Student: An arginine on a helix of MutT, a DNA mismatch repair protein from Rhizobiaceae, meets both CDR1 and CDR3 of this nanobody.

Target: MNSAFKPQNDMAGWPPENTVFPVARIDLKVITGDHPFHLNEAAAAQENWKREIASNPALYDGRMIFQHRLEVSEQAVAGEGYVTPFSTFMWWRKHRERGGGFHVFAFPVAVSSDGAIIAIRMAQHTANPGQVYCAAGSMDENDIVDNRCDVEGNMRREVLEETGLDLDVAVAEPGYYATHANRSVTLFRIFRFPWTADEMLEKIRAHMLVDEEKEIDGAVAIRSADPTAHRYSSAMPPILAWFFARAEQL

Starting binder: EVQLVESGGGLVQPGGSLTLSCAASGFTSNNIAMAWYRQAPGKKRELVAGIDSSGSAIYMDSVKGRFTISRDNAKNSVYLQMNSLRAEDTAVYYCAAIRMDGDSLRDYWGQGTLVTVSS

This is the structural model for those sequences.
């Protein structure tokens, strides 16, 4: 049996890393069974997991959708993913250059009426402590509809859970965009809210007051593409550069 | 530097009362929301009561009618009057403040004060 975690030429034809491009169609199939990387690496993943929880006992070895095959172009982001232990994903994430999988994340880019991007800061007990990005989370079993990832449903659920904001209040710009680096693809869509940044931050504050999970410890209004303004996750700088360059073309 | 200092915890019999106080310093405005949380051994931290800058208060259902949150905006202080205490109220109680500062929203926490209700 060939090792499926090191496929040859598995990113052929992908747009350049750290560029933003439109995506006409999303088709992320969920395949029954175990991810080939998990079958080959489960023991190493569990050994690494022991080290991860020793340094951060709050981590939870949940189940998430982890991509095996992924095609990326302006015509489509299409893939085959498996429900996989988070411990296996964390092991893969340490050594992305080895291949064997891809990660797909979905960012709802929340934009205030006065033109700021509203992002969250992750709490110290999470897997991405202190990082600033759009409210988002790994797709999991709750996001499977007809054996496919429900990307819009995932974005709606994660924004509501982390910030209290309801994406149905916003006007969604048509279409999806993507950027990628290091075997990770970030899908995103722009959602324009009818409130100023101050009003949106007030709503998030009210949510934080009552939120028992405490996955975020703050939020920020982003008004420039400066990649050093916050401790951004790696997908944020390309999105910010693209977004604010568009705004200046008026 | 922002600091939150809790006081007023201790040992009390069921049916008794305590008043918790939280003194906040290092804030330059009263644009803050303040709250009391508690964490019992082996349980997740949970909201007890919160109060915004206008004095609007919220309470968890199990403490409604027994606990009262209040604040003094001039002192940036919050108080929790706890009456009719029960064994299940035993926990470490934390004061929290959530401040908006320009384009940034951030929470702050005290170190906690222990309340023990002996049965």
């Amino acid at each position: 049996m060939n090792s499926a975690f090191k496929p040859q030429n598995d990113m052929a034809g992908w747009p350049p890393e750290n560029t933003v491009f439109p995506v006409a169609r999303i088709d992320l199939k969920v395949i029954t069974g175990d991810h080939p990387f998990h079958l080959n690496e489960a023991a190493a993943a569990q050994e690494n997991w022991k080290r991860e929880i020793a340094s951060n006992p709050a981590l939870y070895d949940g189940r998430m959708i982890f991509q095996h095959r992924l095609e990326v172009s302006e015509q489509a982001v299409a893939g085959e993913g498996y429900v996989t232990p988070f411990s296996t994903f964390m092991w893969w994430r340490k050594h992305r250059e080895r291949g064997g999988g891809f990660h797909v994340f979905a960012f709802p880019v929340a934009v205030s009426s006065d033109g700021a991007i509203i992002a969250i800061r992750m709490a110290q007990h999470t897997a991405n402590p202190g990082q600033v990005y759009c409210a988002a989370g790994s797709m999991d079993e709750n996001d499977i509809v007809d054996n496919r990832c429900d990307v819009e449903g995932n974005m709606r659920r994660e924004v509501l859970e982390e910030t209290g904001l309801d994406l149905d209040v916003a006007v969604a710009e048509p279409g999806y965009y993507a950027t990628h680096a290091n075997r990770s693809v970030t899908l995103f869509r722009i959602f324009r809210f009818p409130w100023t940044a101050d009003e949106m931050l007030e709503k998030i504050r009210a949510h934080m007051l009552v939120d028992e999970e405490k996955e975020i410890d703050g939020a920020v209004a982003i008004r420039s593409a400066d990649p050093t303004a916050h401790r951004y996750s790696s997908a944020m700088p390309p999105i910010l550069a693209w977004f604010f360059a568009r705004a200046e073309q008026l | 530097e922002v600091q939150l200092v809790e006081s007023g915890g201790g040992l009390v019999q069921p049916g008794g009362s305590l008043t918790l106080s939280c003194a906040a310093s290092g804030f330059t405005s009263n644009n803050i929301a303040m709250a009391w949380y508690r964490q019992a051994p082996g349980k997740k931290r949970e909201l007890v009561a919160g109060i915004d800058s206008s004095g609007s208060a919220i309470y968890m259902d199990s403490v409604k009618g027994r606990f009262t949150i209040s604040r003094d905006n001039a002192k940036n202080s919050v108080y929790l009057q706890m009456n009719s205490l029960r064994a299940e109220d035993t926990a470490v109680y934390y004061c929290a403040a959530i401040r908006m500062d320009g384009d940034s929203l951030r929470d702050y926490w005290g170190q906690g004060t222990l309340v023990t209700v002996s049965s």

Tutor: That is target Arg205, numbering each chain sequentially. All structures and binding effects here are predictions, not measurements. Each change modifies the incumbent, the best binder so far.

Student: Is p.Ala33Tyr with p.Arg99Tyr beneficial, detrimental or neutral?

Tutor: Strongly detrimental, as predicted. Ala33 in CDR1 rests against target Arg205, which Arg99 in CDR3 only grazes. The variant has no reliable pose. Added bulk may crowd the helix, but neither tyrosine can be blamed alone.

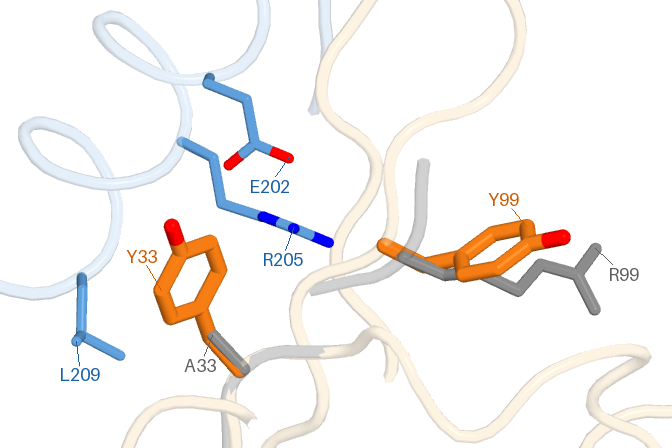
Changes p.Ala33Tyr and p.Arg99Tyr overlaid on the earlier pose, with old side chains gray, new ones orange, and target Glu202, Arg205 and Leu209 blue. Here and below, any dashes link polar atoms that lie close in one sampled model; some don't hold up in repeat predictions, and the text doesn't count them.

Student: Does p.Ile98Tyr improve affinity?

Tutor: No, predicted affinity drops sharply. Ile98 in CDR3 lies against target Arg205, Met208 and Leu209, its backbone hydrogen-bonding to Arg205. The tyrosine design cannot be placed confidently, leaving the cause unclear.

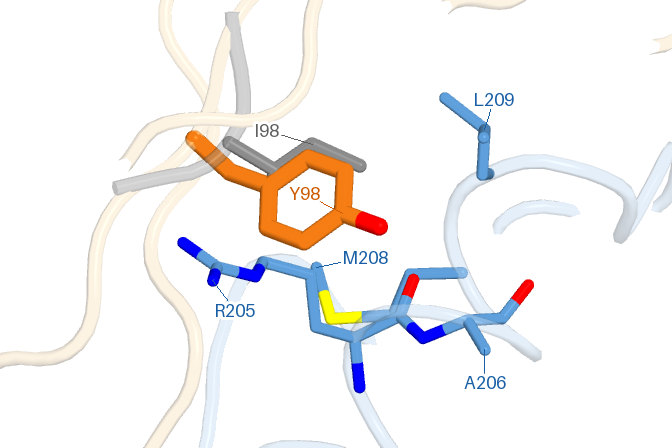
Change p.Ile98Tyr overlaid on the earlier pose, near target Arg205, Met208 and Leu209.

Student: Does p.Gly50Phe with p.Ser104Trp retain less affinity than the incumbent?

Tutor: Yes, far less is expected. Gly50 in CDR2 skims target Leu209, and Ser104 in CDR3 skims target Arg121, Leu201, Ala219 and Val220. No convincing complex emerges, perhaps because one or both rings lack room.

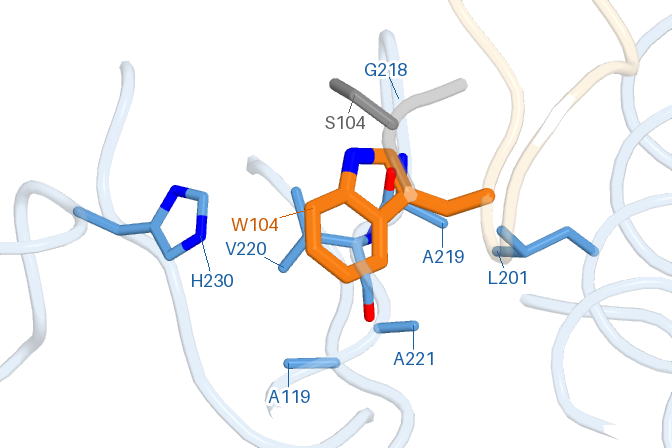
Change p.Ser104Trp overlaid on the earlier pose, near target Leu201, Ala219 and Val220.

Student: Does p.Asp103Asn with p.Arg106Leu leave affinity intact?

Tutor: No, computed affinity falls steeply, with no dependable pose. In CDR3, Asp103 forms a salt bridge with target Arg223, while Arg106 sits near the like-charged target Arg121. Losing the bridge may outweigh any relief from repulsion, though the changes are not separated.

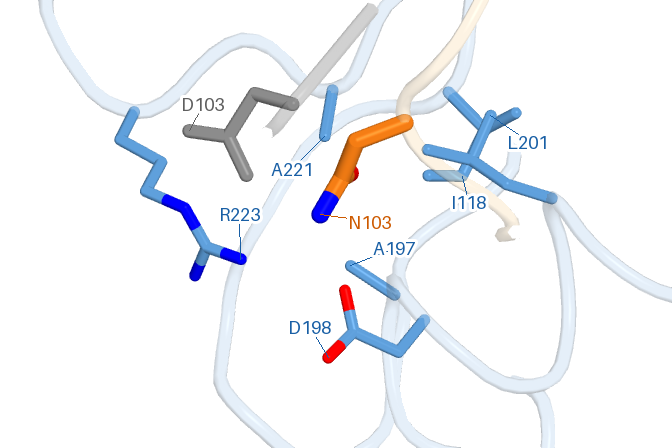
Change p.Asp103Asn overlaid on the earlier pose, near target Asp198, Ala221 and Arg223.

Student: Is p.Arg99Gly with p.Met100Leu neutral?

Tutor: No, the pair is predicted to be beneficial, and this design becomes the incumbent. Binder position 99 still only grazes target Arg205. Met100 touches target Leu201 and Glu202, whereas Leu100 touches just Leu201. Leucine may fit better, or glycine may ease the loop's turn.

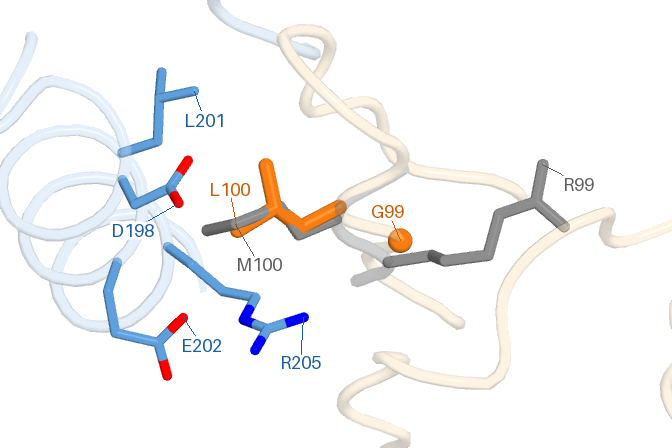
Changes p.Met100Leu and p.Arg99Gly near target Leu201, Glu202 and Arg205.

Student: What follows from p.Ile98Tyr on this incumbent?

Tutor: Decline, and a large one in the prediction. Isoleucine holds its contacts with target Arg205, Met208 and Leu209, while tyrosine again yields no trustworthy pose.

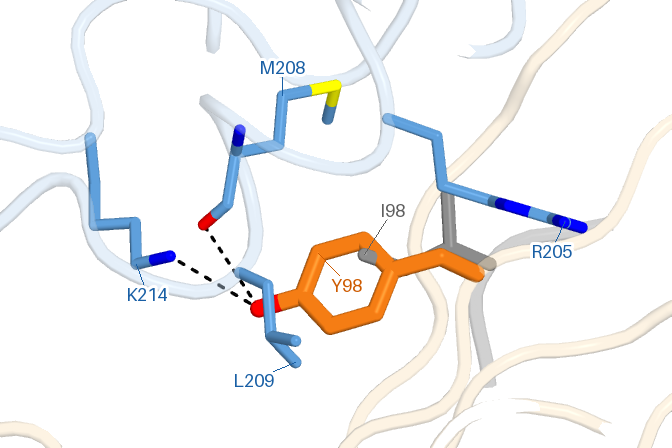
Change p.Ile98Tyr near target Arg205, Met208, Leu209 and Lys214.

Student: Which label suits p.Leu100Met?

Tutor: Detrimental, by a wide computed margin. Methionine still meets target Leu201, and binder Ala33 gains contact with target Leu209. However, backbone hydrogen bonds from binder Asn31 to target Arg205 and binder Asp103 to target Ala221 disappear. With Gly99 present, leucine itself matters, possibly because its branched shape seats the loop better.

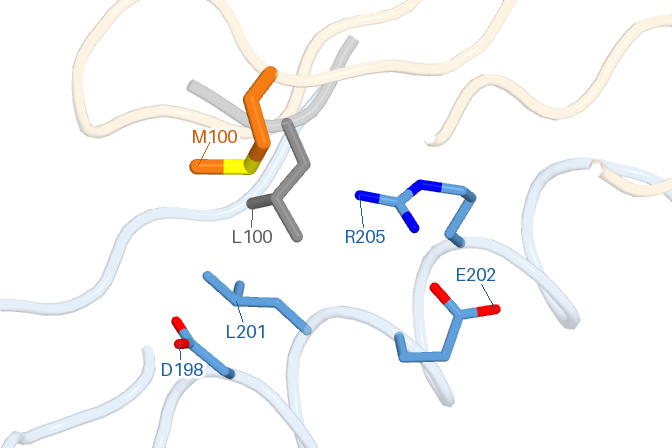
Change p.Leu100Met near target Leu201, Glu202 and Arg205.

Student: Does p.Asp103Glu strengthen binding?

Tutor: No, modelled affinity drops greatly. Besides bridging to target Arg223, Asp103 pairs its backbone with target Ala221. Glutamate keeps the charge but gives no reliable placement, suggesting that side-chain length matters.

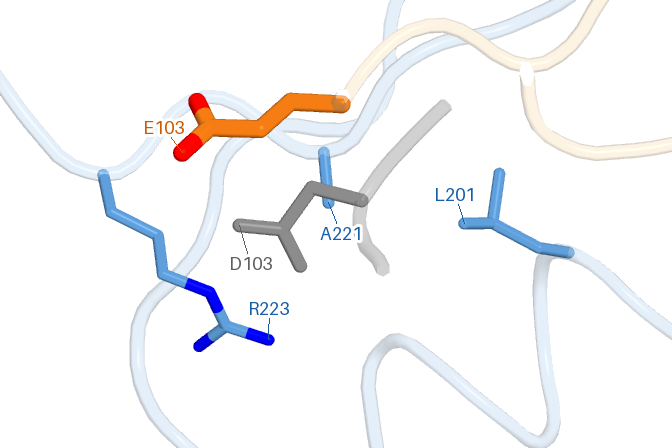
Change p.Asp103Glu overlaid on the earlier pose, near target Ala221 and Arg223.

Student: Does the p.Leu105Pro design retain less affinity?

Tutor: Yes, much less is predicted, and its pose is uncertain. Leu105 in CDR3 nestles among target Leu201, Ile204, Arg205, Met208 and Ala219, and bonds backbone to backbone with Ala219. Proline has less reach and no amide hydrogen, so it probably compromises both roles.

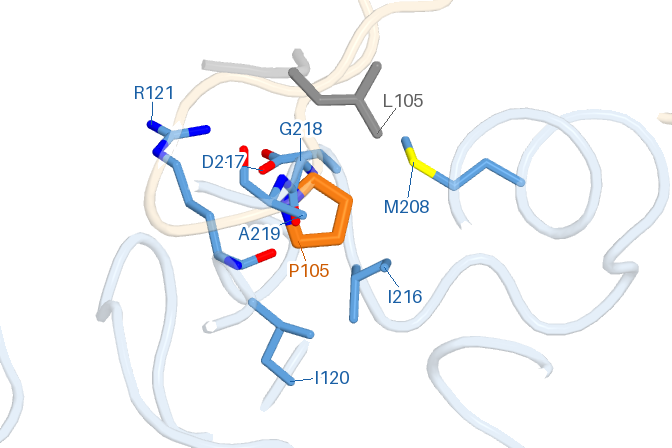
Change p.Leu105Pro overlaid on the earlier pose, near target Met208 and Ala219.

Student: Is affinity unchanged by p.Ser104Glu?

Tutor: No, predicted affinity increases, and the change is carried forward. Serine only brushes target Ala219 and Val220. Glutamate lies against Val220 and reaches target Arg121 to form a salt bridge, which plausibly explains the gain.

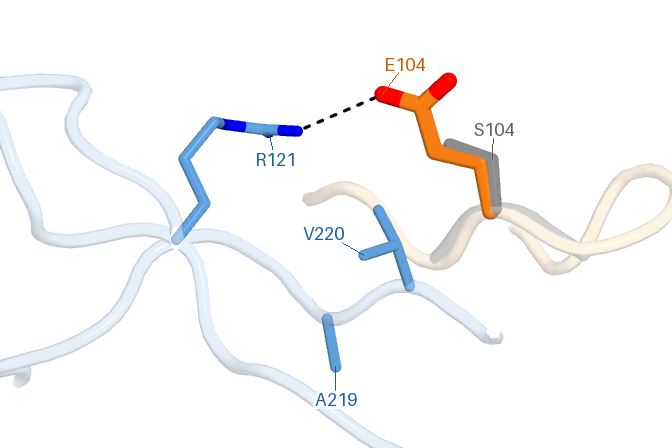
Change p.Ser104Glu near target Arg121, Ala219 and Val220.

Student: Is p.Ile32Gln neutral for binding?

Tutor: No, it is computed to be detrimental. Either residue at this CDR1 position hardly reaches target Arg205, but neighbouring binder Asn31 loses a hydrogen bond to that arginine. Isoleucine may help by supporting the loop's shape.

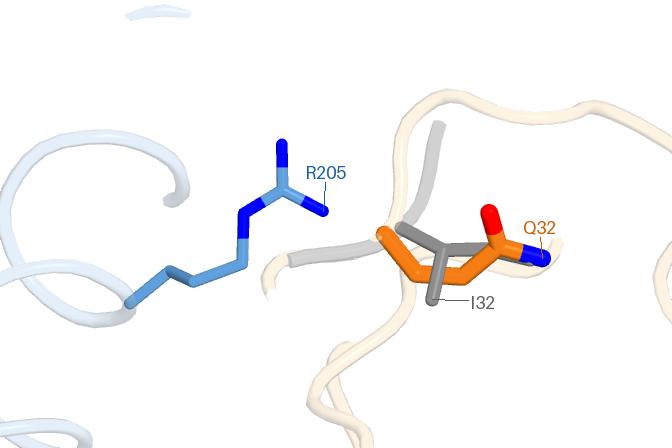
Change p.Ile32Gln near target Arg205.

Student: What verdict describes the effect of p.Asp107Tyr?

Tutor: Decline, according to the prediction. Tyrosine keeps this CDR3 position's contact with target Met208 and backbone pairing with target Asp217. It also removes a like-charge encounter with Asp217 and adds hydrogen bonds to target Lys214 and the Met208 backbone. Yet binder Ile98 loses its backbone bond to target Arg205, which may cost more.

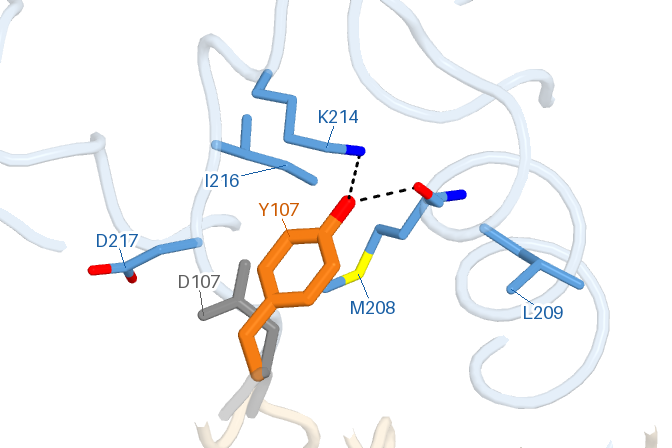
Change p.Asp107Tyr near target Met208, Lys214 and Asp217.

Student: Is p.Ile98Tyr on the present incumbent beneficial, detrimental or neutral?

Tutor: Beneficial, as modelled, making this the new incumbent. Tyrosine preserves isoleucine's contacts with target Arg205, Met208 and Leu209 and adds a hydrogen bond to target Lys214. Only binder Glu104 distinguishes this design from the previous Tyr98 design. Its salt bridge may steady the loop enough to accommodate the ring.

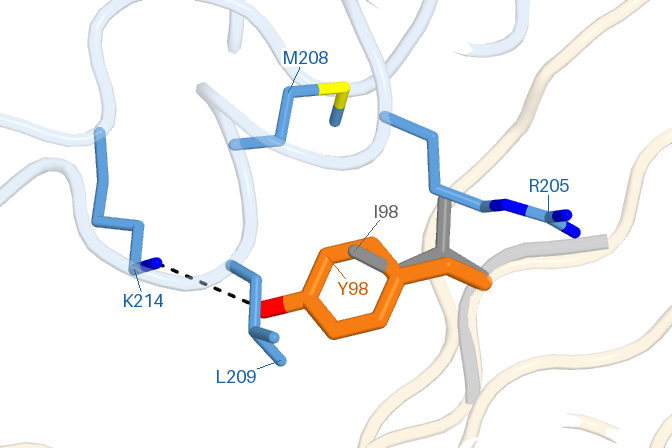
Change p.Ile98Tyr beside target Arg205, Met208, Leu209 and Lys214.

Student: Does p.Glu104Val improve affinity?

Tutor: No, expected affinity is about steady, so Glu104 stays. Valine keeps contact with target Val220 but loses the bridge to target Arg121. Binder Tyr98 loses its bond to target Lys214, while binder Leu100 gains contact with target Glu202. Neither lost bond seems essential, so packing against Val220 may be part of glutamate's benefit too.

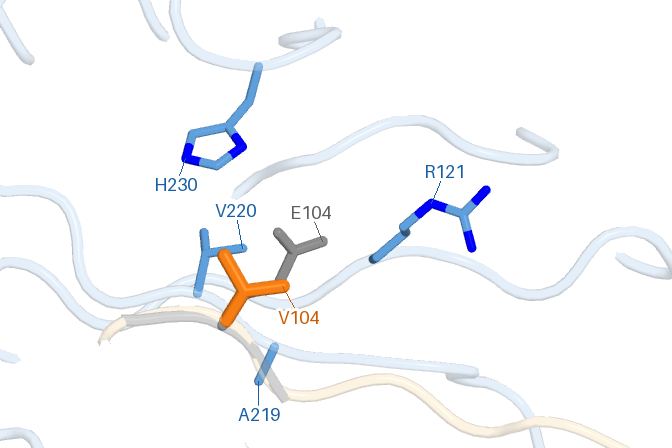
Change p.Glu104Val near target Arg121, Ala219 and Val220.

Student: Does p.Leu100Asp retain less affinity than the incumbent?

Tutor: Yes, far less in the prediction. Aspartate gives up target Leu201 and merely grazes target Arg205, which loses its bond to the backbone of binder Tyr98. A short, charged side chain probably suits this greasy spot poorly.

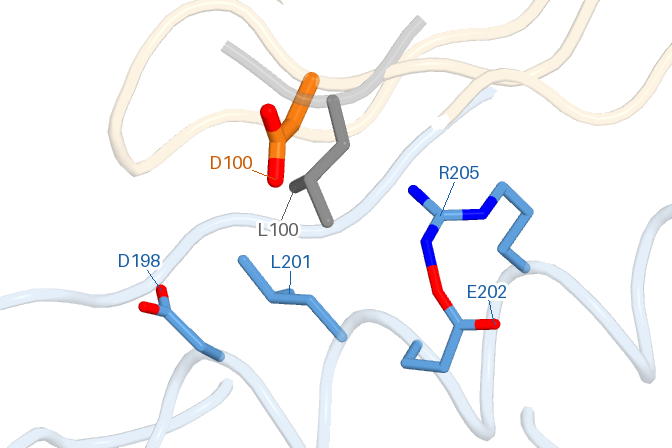
Change p.Leu100Asp near target Asp198, Leu201, Glu202 and Arg205.

Student: Does p.Leu105Asp leave affinity intact?

Tutor: No, computed affinity drops heavily, and no credible pose remains. Leucine fills the hollow lined by target Leu201, Ile204 and Met208, where burying a carboxylate would likely be costly.

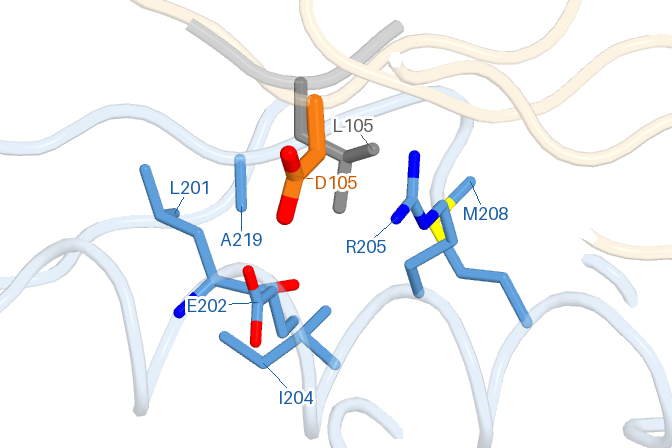
Change p.Leu105Asp overlaid on the earlier pose, near target Leu201, Ile204 and Met208.

Student: Which design ranks best overall?

Tutor: The one carrying p.Ile98Tyr, p.Arg99Gly, p.Met100Leu and p.Ser104Glu. It has a confidently modelled interface and is predicted to bind far better than the start.

Its sequence: EVQLVESGGGLVQPGGSLTLSCAASGFTSNNIAMAWYRQAPGKKRELVAGIDSSGSAIYMDSVKGRFTISRDNAKNSVYLQMNSLRAEDTAVYYCAAYGLDGDELRDYWGQGTLVTVSS

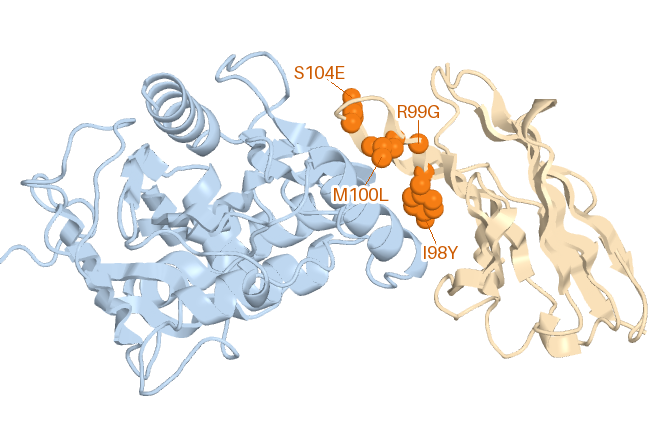
The whole final complex, with the target pale blue, the binder pale orange and side chains that differ from the start as orange spheres.

Student: What does this target want from a binder?

Tutor: The predictions favor a CDR3 that covers the target's helix while pairing with its strand. Binder Leu100 and Leu105 supply hydrophobic packing around target Leu201, and the backbones of binder Asp103, Leu105 and Asp107 bond to target Ala221, Ala219 and Asp217, respectively.

They favor a short acid at binder position 103, facing target Arg223, and glutamate or valine at 104, against target Val220. Tyrosine at 98 is preferred alongside Glu104, but fares badly with Ser104. Binder framework residues Tyr37 and Trp109 also meet target Lys214, though no design varies them.

They disfavor aspartate at binder positions 100 or 105, methionine at 100 beside Gly99, proline at 105, glutamate at 103, and the aromatic pairs tried at 33 with 99 and 50 with 104. They also favor preserving the hydrogen bonds to target Arg205, even over gaining new contacts elsewhere.